The target was the anti-sigma factor antagonist from Carbonactinospora thermoautotrophica.

Target sequence: MIAVEGEIDFTSAPALRQQVSQLLGDRHRQLILDLAEVQRCDSAGLACLVAMFRQLREDGGSLHLVGVRPTVHRLLEITSLHTLFPIHRTAADVPASAPDLG

Starting minibinder sequence: GPEYTVIVEEEFDKNGRLVRFEYDVFDRNGNRIFHFEANLGKQLSEENREILKEVFPAESDEELIERIREAIEELIRLLLQ

This is the structural model for those sequences.
Amino acid sequence: MIAVEGEIDFTSAPALRQQVSQLLGDRHRQLILDLAEVQRCDSAGLACLVAMFRQLREDGGSLHLVGVRPTVHRLLEITSLHTLFPIHRTAADVPASAPDLG
Amino acid sequence: GPEYTVIVEEEFDKNGRLVRFEYDVFDRNGNRIFHFEANLGKQLSEENREILKEVFPAESDEELIERIREAIEELIRLLLQ
Repeated sequence: MIAVEGEIDFTSAPALRQQVSQLLGDRHRQLILDLAEVQRCDSAGLACLVAMFRQLREDGGSLHLVGVRPTVHRLLEITSLHTLFPIHRTAADVPASAPDLG
Repeated sequence: GPEYTVIVEEEFDKNGRLVRFEYDVFDRNGNRIFHFEANLGKQLSEENREILKEVFPAESDEELIERIREAIEELIRLLLQ
């Protein structure tokens, strides 16, 4: 699980993608992003989420969001991105990942 | 080889301004994995409009729908890379 702080925008998105890539390089599992401290997400932030989703899907994994604040949650719904990566109230609501038989 | 099909519909008014667009993305089995539609002539709730204008700077609803279309196209491109 990765807790994200601040904003997901064009400035912060490259570092977040790099961090995620380093963690997932050896693990083909579900990623949980905790967005409880994320106040704002712009179009670059949305692109970042889609890129992570695509990368995880190619490796048989999944992307899940938890703690999404109301404004960001509404943005994900308006753009229909909530259909690509599930939004949960807490990490406990995220389904168990598939076995890694790699 | 790309395993996805993208279907695009766009409607323009008589001045050439975009007033509606729709994107559907299907996988190789024909399942729709992503769908997005925006329509200037239909109700965007005032609440949704305010949220969208914070993310996609625009001076008018016509400009807003253009900014959203450009953003959705980029998101689809990233999804299908």

All structures and outcomes here were computed by a structural model, so they are plausible predictions that have not been checked by experiment.

Trial 1 made two replacements in the binder's second helix, Ile72→Ser and Leu79→Trp. Ile72 had only grazed target Thr79, while Leu79 lay against target Val50, Phe53 and Leu84 and hydrogen-bonded through its backbone to Arg57. Predicted affinity decreased sharply, and the model could not place the binder reliably. Tryptophan may have been too bulky for that hydrophobic patch, though serine also removed nonpolar surface from the helix.

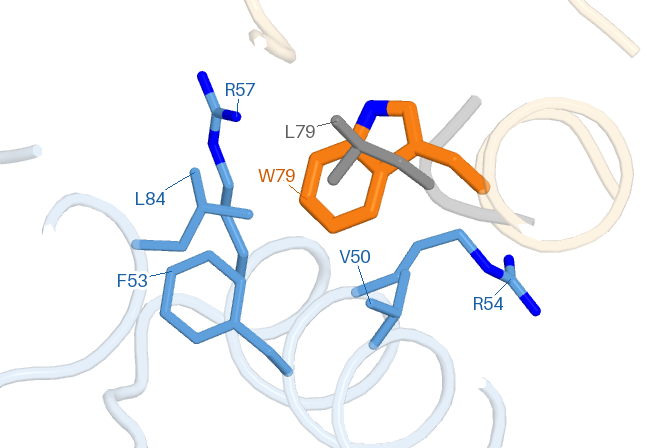
Leu79→Trp, with the old side chain in gray, the new one in orange, and target Val50, Phe53, Arg57 and Leu84 in blue. Throughout, dashed lines are the polar contacts of just the one model drawn; the text follows the consensus of the predictions, so the two can differ.

Trial 2 paired Phe56→Glu with Leu79→Ile. Binder Phe56, in a loop, had rested on target Ser43, and Leu79 on the patch around target Phe53. The result was a large decrease in predicted affinity, with no dependable bound structure. Either a charge in place of the aromatic ring or isoleucine's branching close to the helical backbone could have spoiled the fit.

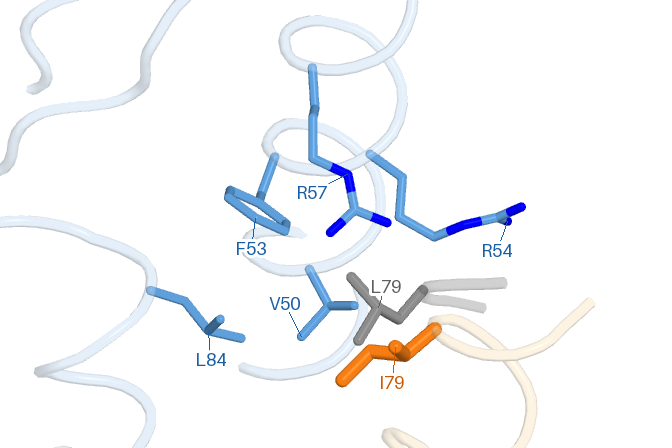
Leu79→Ile beside target Val50, Phe53 and Leu84.

Trial 3 combined Phe34→Arg, on the binder's third strand, with Leu75→Ile, on its second helix. The phenylalanine had contacted target Ser80, Leu81 and Leu84, and the leucine had covered target Leu46, Ala47 and Val50. Predicted affinity decreased greatly, leaving the binding mode uncertain. Arginine seemed a poor partner for the target's leucines, but the reshaped side chain at binder position 75 may have contributed.

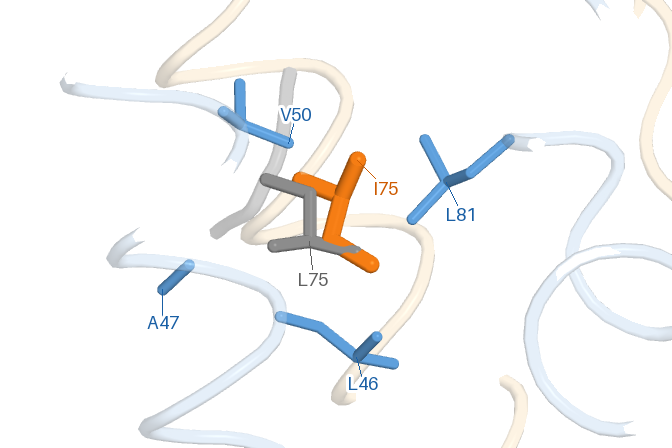
Binder Leu75→Ile facing target Leu46, Ala47, Val50 and Leu81.

In trial 4 the replacements were Phe34→Ser and Gln81→Tyr. Binder Phe34 had sat against target Ser80, Leu81 and Leu84, and the terminal Gln81 against target Arg54. Predicted affinity decreased, and no trustworthy complex emerged. A small, polar serine probably could not cover the leucines as the ring had, although its effect was not separated from the tyrosine's.

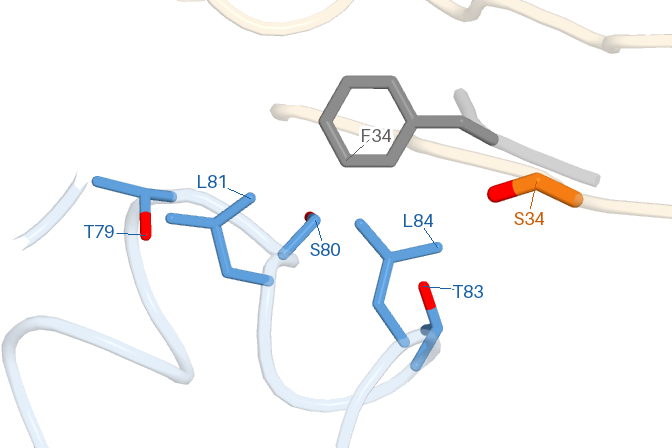
Phe34→Ser near target Ser80, Leu81 and Leu84.

Trial 5 changed the binder's first helix with Leu52→Gln and Val55→Phe. Leu52 had touched target Ile78, and Val55 had fitted against target Asp42, Ser43 and Leu75. This pair decreased predicted affinity. The new contacts could not be read with confidence, but glutamine may have weakened the nonpolar cover on Ile78, or phenylalanine may have crowded a space suited to valine.

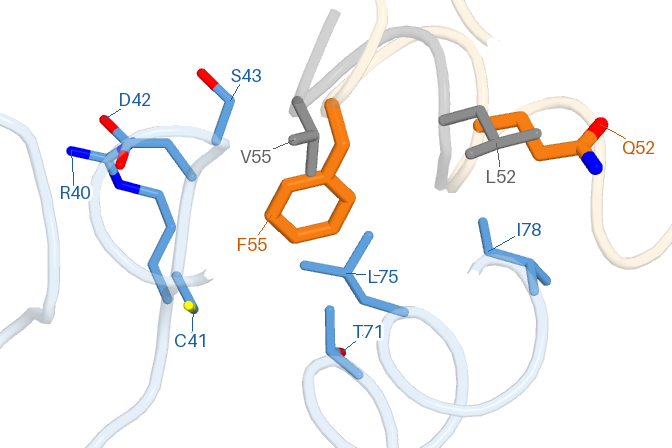
Val55→Phe and Leu52→Gln with target Asp42, Ser43, Leu75 and Ile78.

Trial 6 made Leu79→Gly alone, at the binder residue that met target Val50, Phe53 and Leu84. Predicted affinity decreased steeply, and the binder had no well-defined position on the target. Here the loss could be assigned to one replacement. Glycine has no side chain to bury and tends to loosen helices, so both packing and local structure probably suffered.

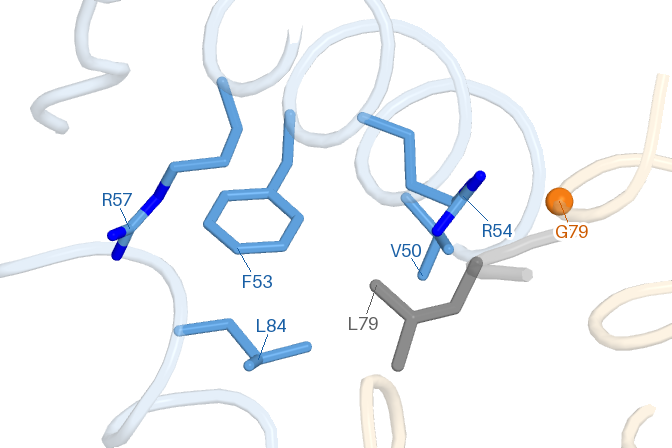
Leu79→Gly opposite target Val50, Phe53 and Leu84.

Trial 7 introduced Tyr4→Gln and Asn48→Leu. Binder Tyr4 had hydrogen-bonded to target Arg57, and Asn48, in the first helix, had leaned on target Ile78. A large decrease in predicted affinity followed, without a reliable complex to inspect. Leucine would ordinarily suit an isoleucine neighbor, so the cause may have been its shape or the removal of the tyrosine; the contacts did not settle it.

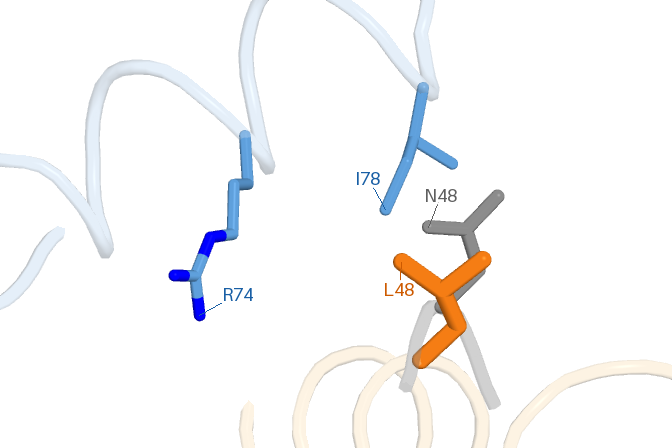
Asn48→Leu next to target Arg74 and Ile78.

Trial 8 brought Phe36→Thr on the third strand and Ser45→Thr in a loop. Binder Phe36 had lain against target Thr79, while Ser45 had no lasting contact. Predicted affinity increased, and this variant replaced the starting sequence as the working design. Thr36 hydrogen-bonded to target Ser80 and the backbone of Thr79, and binder Ile72 settled against Thr79. Binder Tyr4 and Leu78 lost hydrogen bonds to target Arg57 and Arg54, respectively, and binder Ile51 left target Leu75. A small hydroxyl-bearing residue plausibly suited this polar spot, though Thr45 may have helped indirectly.

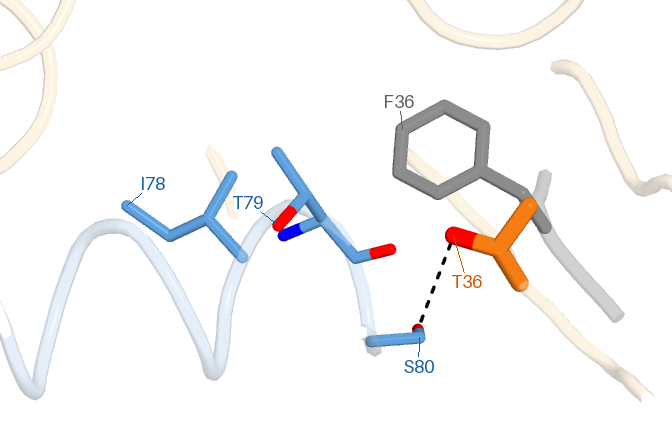
Phe36→Thr alongside target Ile78, Thr79 and Ser80.

Trial 9 made Gln43→Thr and Leu78→Glu. The binder's loop residue Gln43 had brushed target Ile78, and its Leu78, in the second helix, had contacted target Ala47. With this pair predicted affinity increased, and both were carried forward. Glu78 lay along target Val50 and Ala51 and formed a salt bridge and a backbone hydrogen bond with Arg54, which lost its bond to the backbone of binder Gln81. Binder Leu75 also reached target Leu81. Since Thr43 stayed peripheral, charge pairing was the likelier explanation, but it was not tested alone.

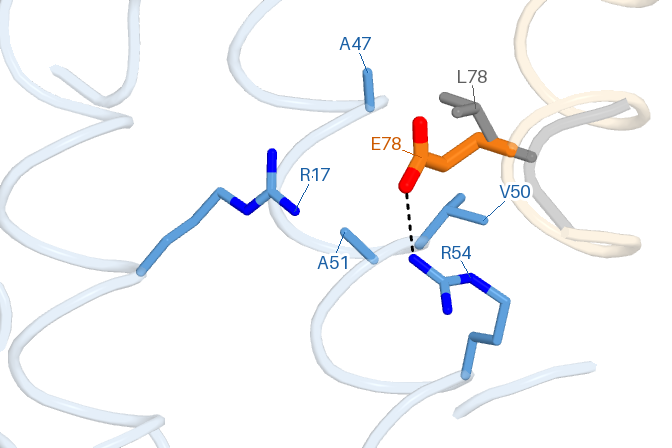
Leu78→Glu with target Ala47, Val50, Ala51 and Arg54.

Trial 10 tested His35→Gly, at a binder strand residue whose backbone had hydrogen-bonded to target Ser80. Predicted affinity decreased. Gly35 hardly reached Ser80, binder Thr36 and Asn48 lost hydrogen bonds to target Ser80 and Arg74, and binder Ile72 came away from Thr79. New contacts from binder Phe21, Tyr23 and Ile51 did not compensate. Glycine's flexibility probably unsettled the strand, suggesting that even a backbone contact can depend on the side chain.

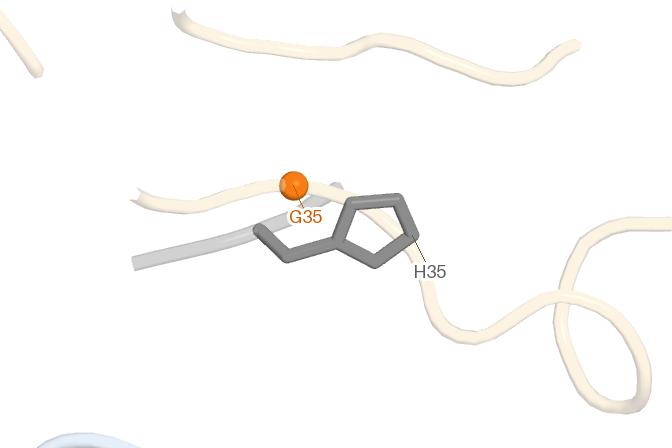
His35→Gly in the binder, with no target residue near enough to be drawn.

Trial 11 joined Ile51→Ala to Phe56→Thr. Binder Ile51 had pressed against target Thr71 and Arg74, while Phe56 by now only skimmed target Ser43. Predicted affinity showed a large decrease, and the model found no convincing placement. Alanine was probably too short to reach the target helix, and the ring at position 56 may have supported the binder's own fold.

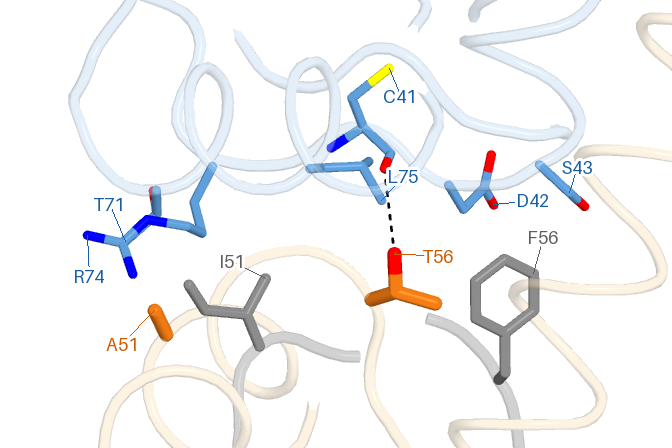
Ile51→Ala and Phe56→Thr near target Ser43, Thr71, Arg74 and Leu75.

Trial 12 consisted of Leu52→Arg and Leu79→Ile. Binder Leu52 had covered target Ile78, and Leu79 had met target Val50, Phe53 and Leu84. Together they decreased predicted affinity severely, and the bound arrangement was unresolved. A charge beside Ile78 and altered branching beside Phe53 could each have disrupted hydrophobic packing.

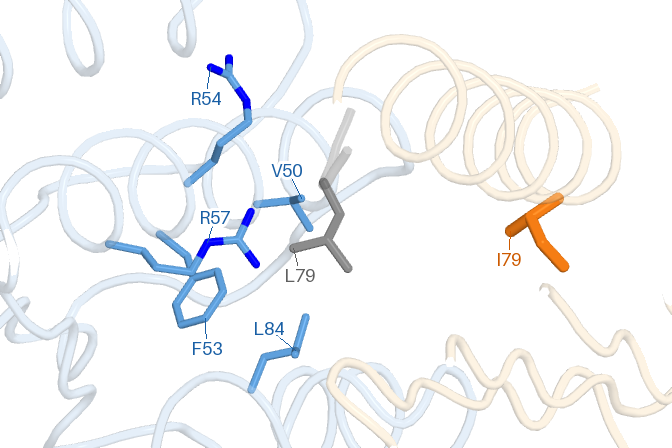
Leu79→Ile, with the variant laid onto the earlier design's pose, beside target Val50, Phe53 and Leu84.

Trial 13 altered the third strand with Phe34→Ile and Thr36→Glu. Binder Phe34 had contacted target Ser80, Leu81 and Leu84, and Thr36 had hydrogen-bonded to Ser80. Predicted affinity decreased sharply, with no credible docking. Isoleucine may have lacked the ring's reach, and glutamate may have been too long to reproduce threonine's bond.

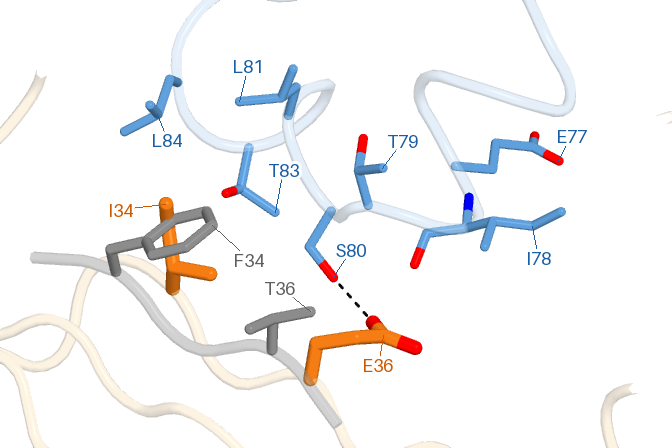
Phe34→Ile and Thr36→Glu facing target Thr79, Ser80, Leu81 and Leu84.

Trial 14 made Ile68→Leu in the binder's second helix, where isoleucine had no persistent target contact. Predicted affinity increased, and the replacement entered the working design. Leu68 now nestled against target Ile78. Moving the branch one carbon outward apparently let a side chain of the same size reach this nonpolar residue, and leucine's preference for helices may have helped.

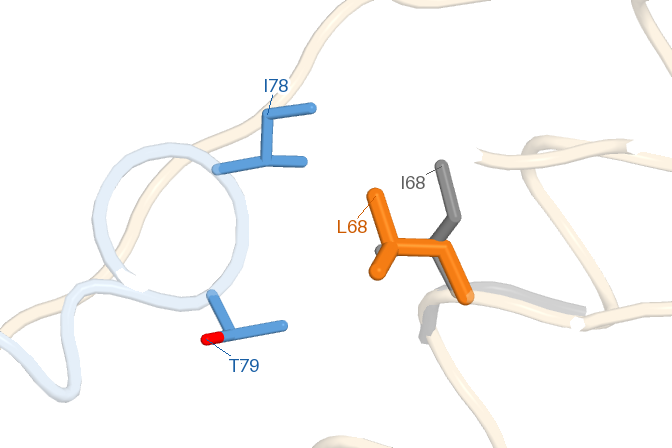
Ile68→Leu beside target Ile78 and Thr79.

Trial 15 combined Glu54→Gln with Leu68→Ala. Binder Glu54 had made glancing contact with target Arg40, and Leu68 had rested on target Ile78. There was a decrease in predicted affinity. Gln54 just brushed target Thr71 and Ala68 fell out of steady contact, although binder Val55 gained target Ser43. Uncovering Ile78 was a likely cause, perhaps along with weaker attraction to Arg40.

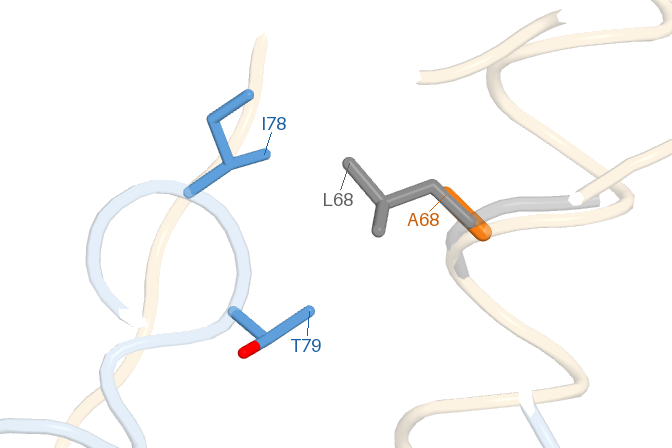
Leu68→Ala with target Ile78 and Thr79.

Trial 16 tested Glu37→Pro, at a binder strand position that only lightly touched target Ser80. Predicted affinity decreased greatly. Proline kept that faint contact, but binder Thr36 lost its bond to Ser80 and Ile72 its packing against target Thr79. Proline restricts the backbone and lacks an amide hydrogen, so it probably distorted the strand that presented Thr36.

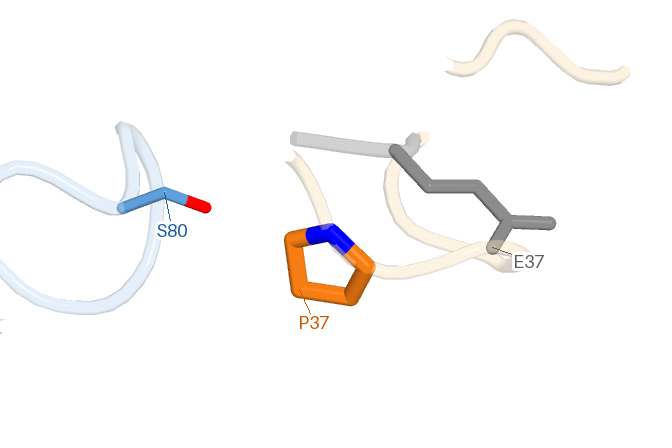
Glu37→Pro near target Ser80.

Trial 17 introduced Leu75→Trp and Gln81→Glu. Binder Leu75 had sat among target Leu46, Ala47 and Leu81, and Gln81 against target Arg54. Predicted affinity decreased. Trp75 kept the leucine's partners, added target Ser43 and Thr79, and hydrogen-bonded to the Ser43 backbone. Glu81 stayed on Arg54, and binder Thr36 gained a bond to the Thr79 backbone. However, binder Leu68 and Ile72 parted from target Ile78 and Thr79, suggesting that the large ring made its contacts at its neighbors' expense.

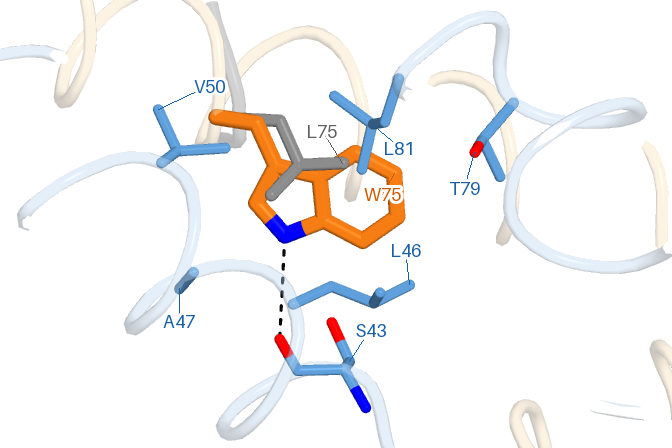
Binder Leu75→Trp among target Ser43, Leu46, Ala47, Thr79 and Leu81.

Trial 18 paired Glu37→Asp with Leu68→Thr. Binder Glu37 had grazed target Ser80, and Leu68 had contacted target Ile78. Predicted affinity decreased by a wide margin. Asp37 remained at the edge of Ser80, Thr68 made no stable contact, and binder Ile51 lost target Thr71 while Val55 gained Ser43. Besides the missing Ile78 contact, aspartate's poor fit to strands and threonine's to helices may have mattered.

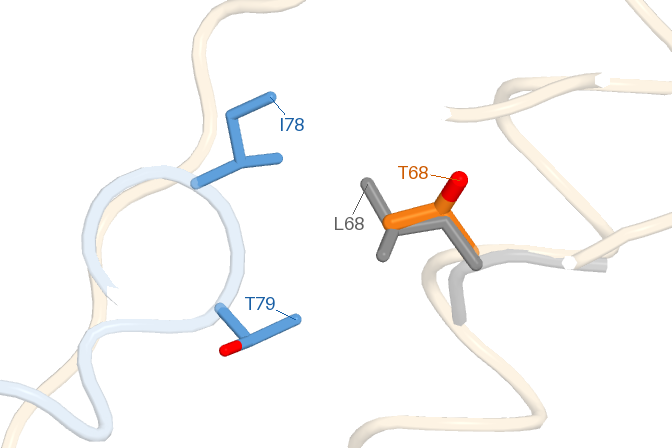
Leu68→Thr opposite target Ile78 and Thr79.

The best design overall came from trial 14 and carried Phe36→Thr, Gln43→Thr, Ser45→Thr, Ile68→Leu and Leu78→Glu. Its predicted affinity had increased greatly over the start, and its interface was modelled with confidence.

Final sequence: GPEYTVIVEEEFDKNGRLVRFEYDVFDRNGNRIFHTEANLGKTLTEENREILKEVFPAESDEELIERLREAIEELIRELLQ

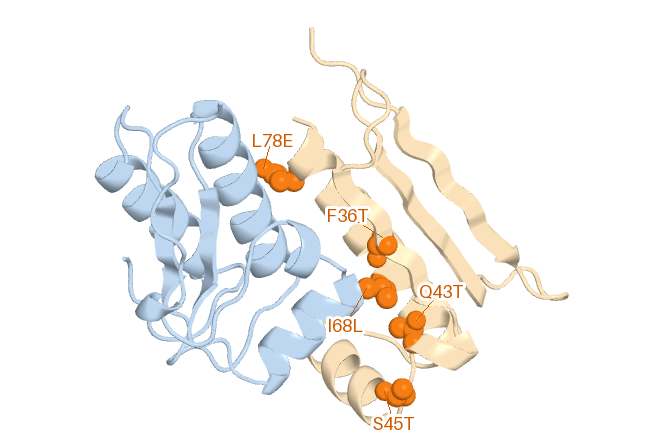
The whole final complex, with the target in pale blue, the binder in pale orange and the side chains that differ from the start as orange spheres.

For this target, the predictions favored closely fitted hydrophobic side chains. Binder Leu79 covered target Val50, Phe53 and Leu84; binder Phe34 covered Leu81 and Leu84; and binder Leu75 met Leu46, Ala47 and Leu81. Target Ile78 was enclosed by binder Asn48, Leu52 and Leu68, with Ile72 on the adjacent Thr79, while binder Ile51 and Val55 shared target Leu75. The case for leucine was clearest at binder positions 68 and 79, which were each changed alone.

Around that surface, the predictions favored matched polar groups: a small hydroxyl at binder position 36 for target Ser80, and glutamate at position 78 for target Arg54, though each arrived with a second replacement. Binder Glu47, never varied, also paired with target Arg74. The changes to avoid were glycine or proline in the third strand and removal of the Leu79 side chain. Less certainly, since the evidence came from paired replacements, the predictions also disfavored making the binder's hydrophobic anchors charged, polar, much smaller or much larger, or substituting isoleucine at positions 34, 75 and 79.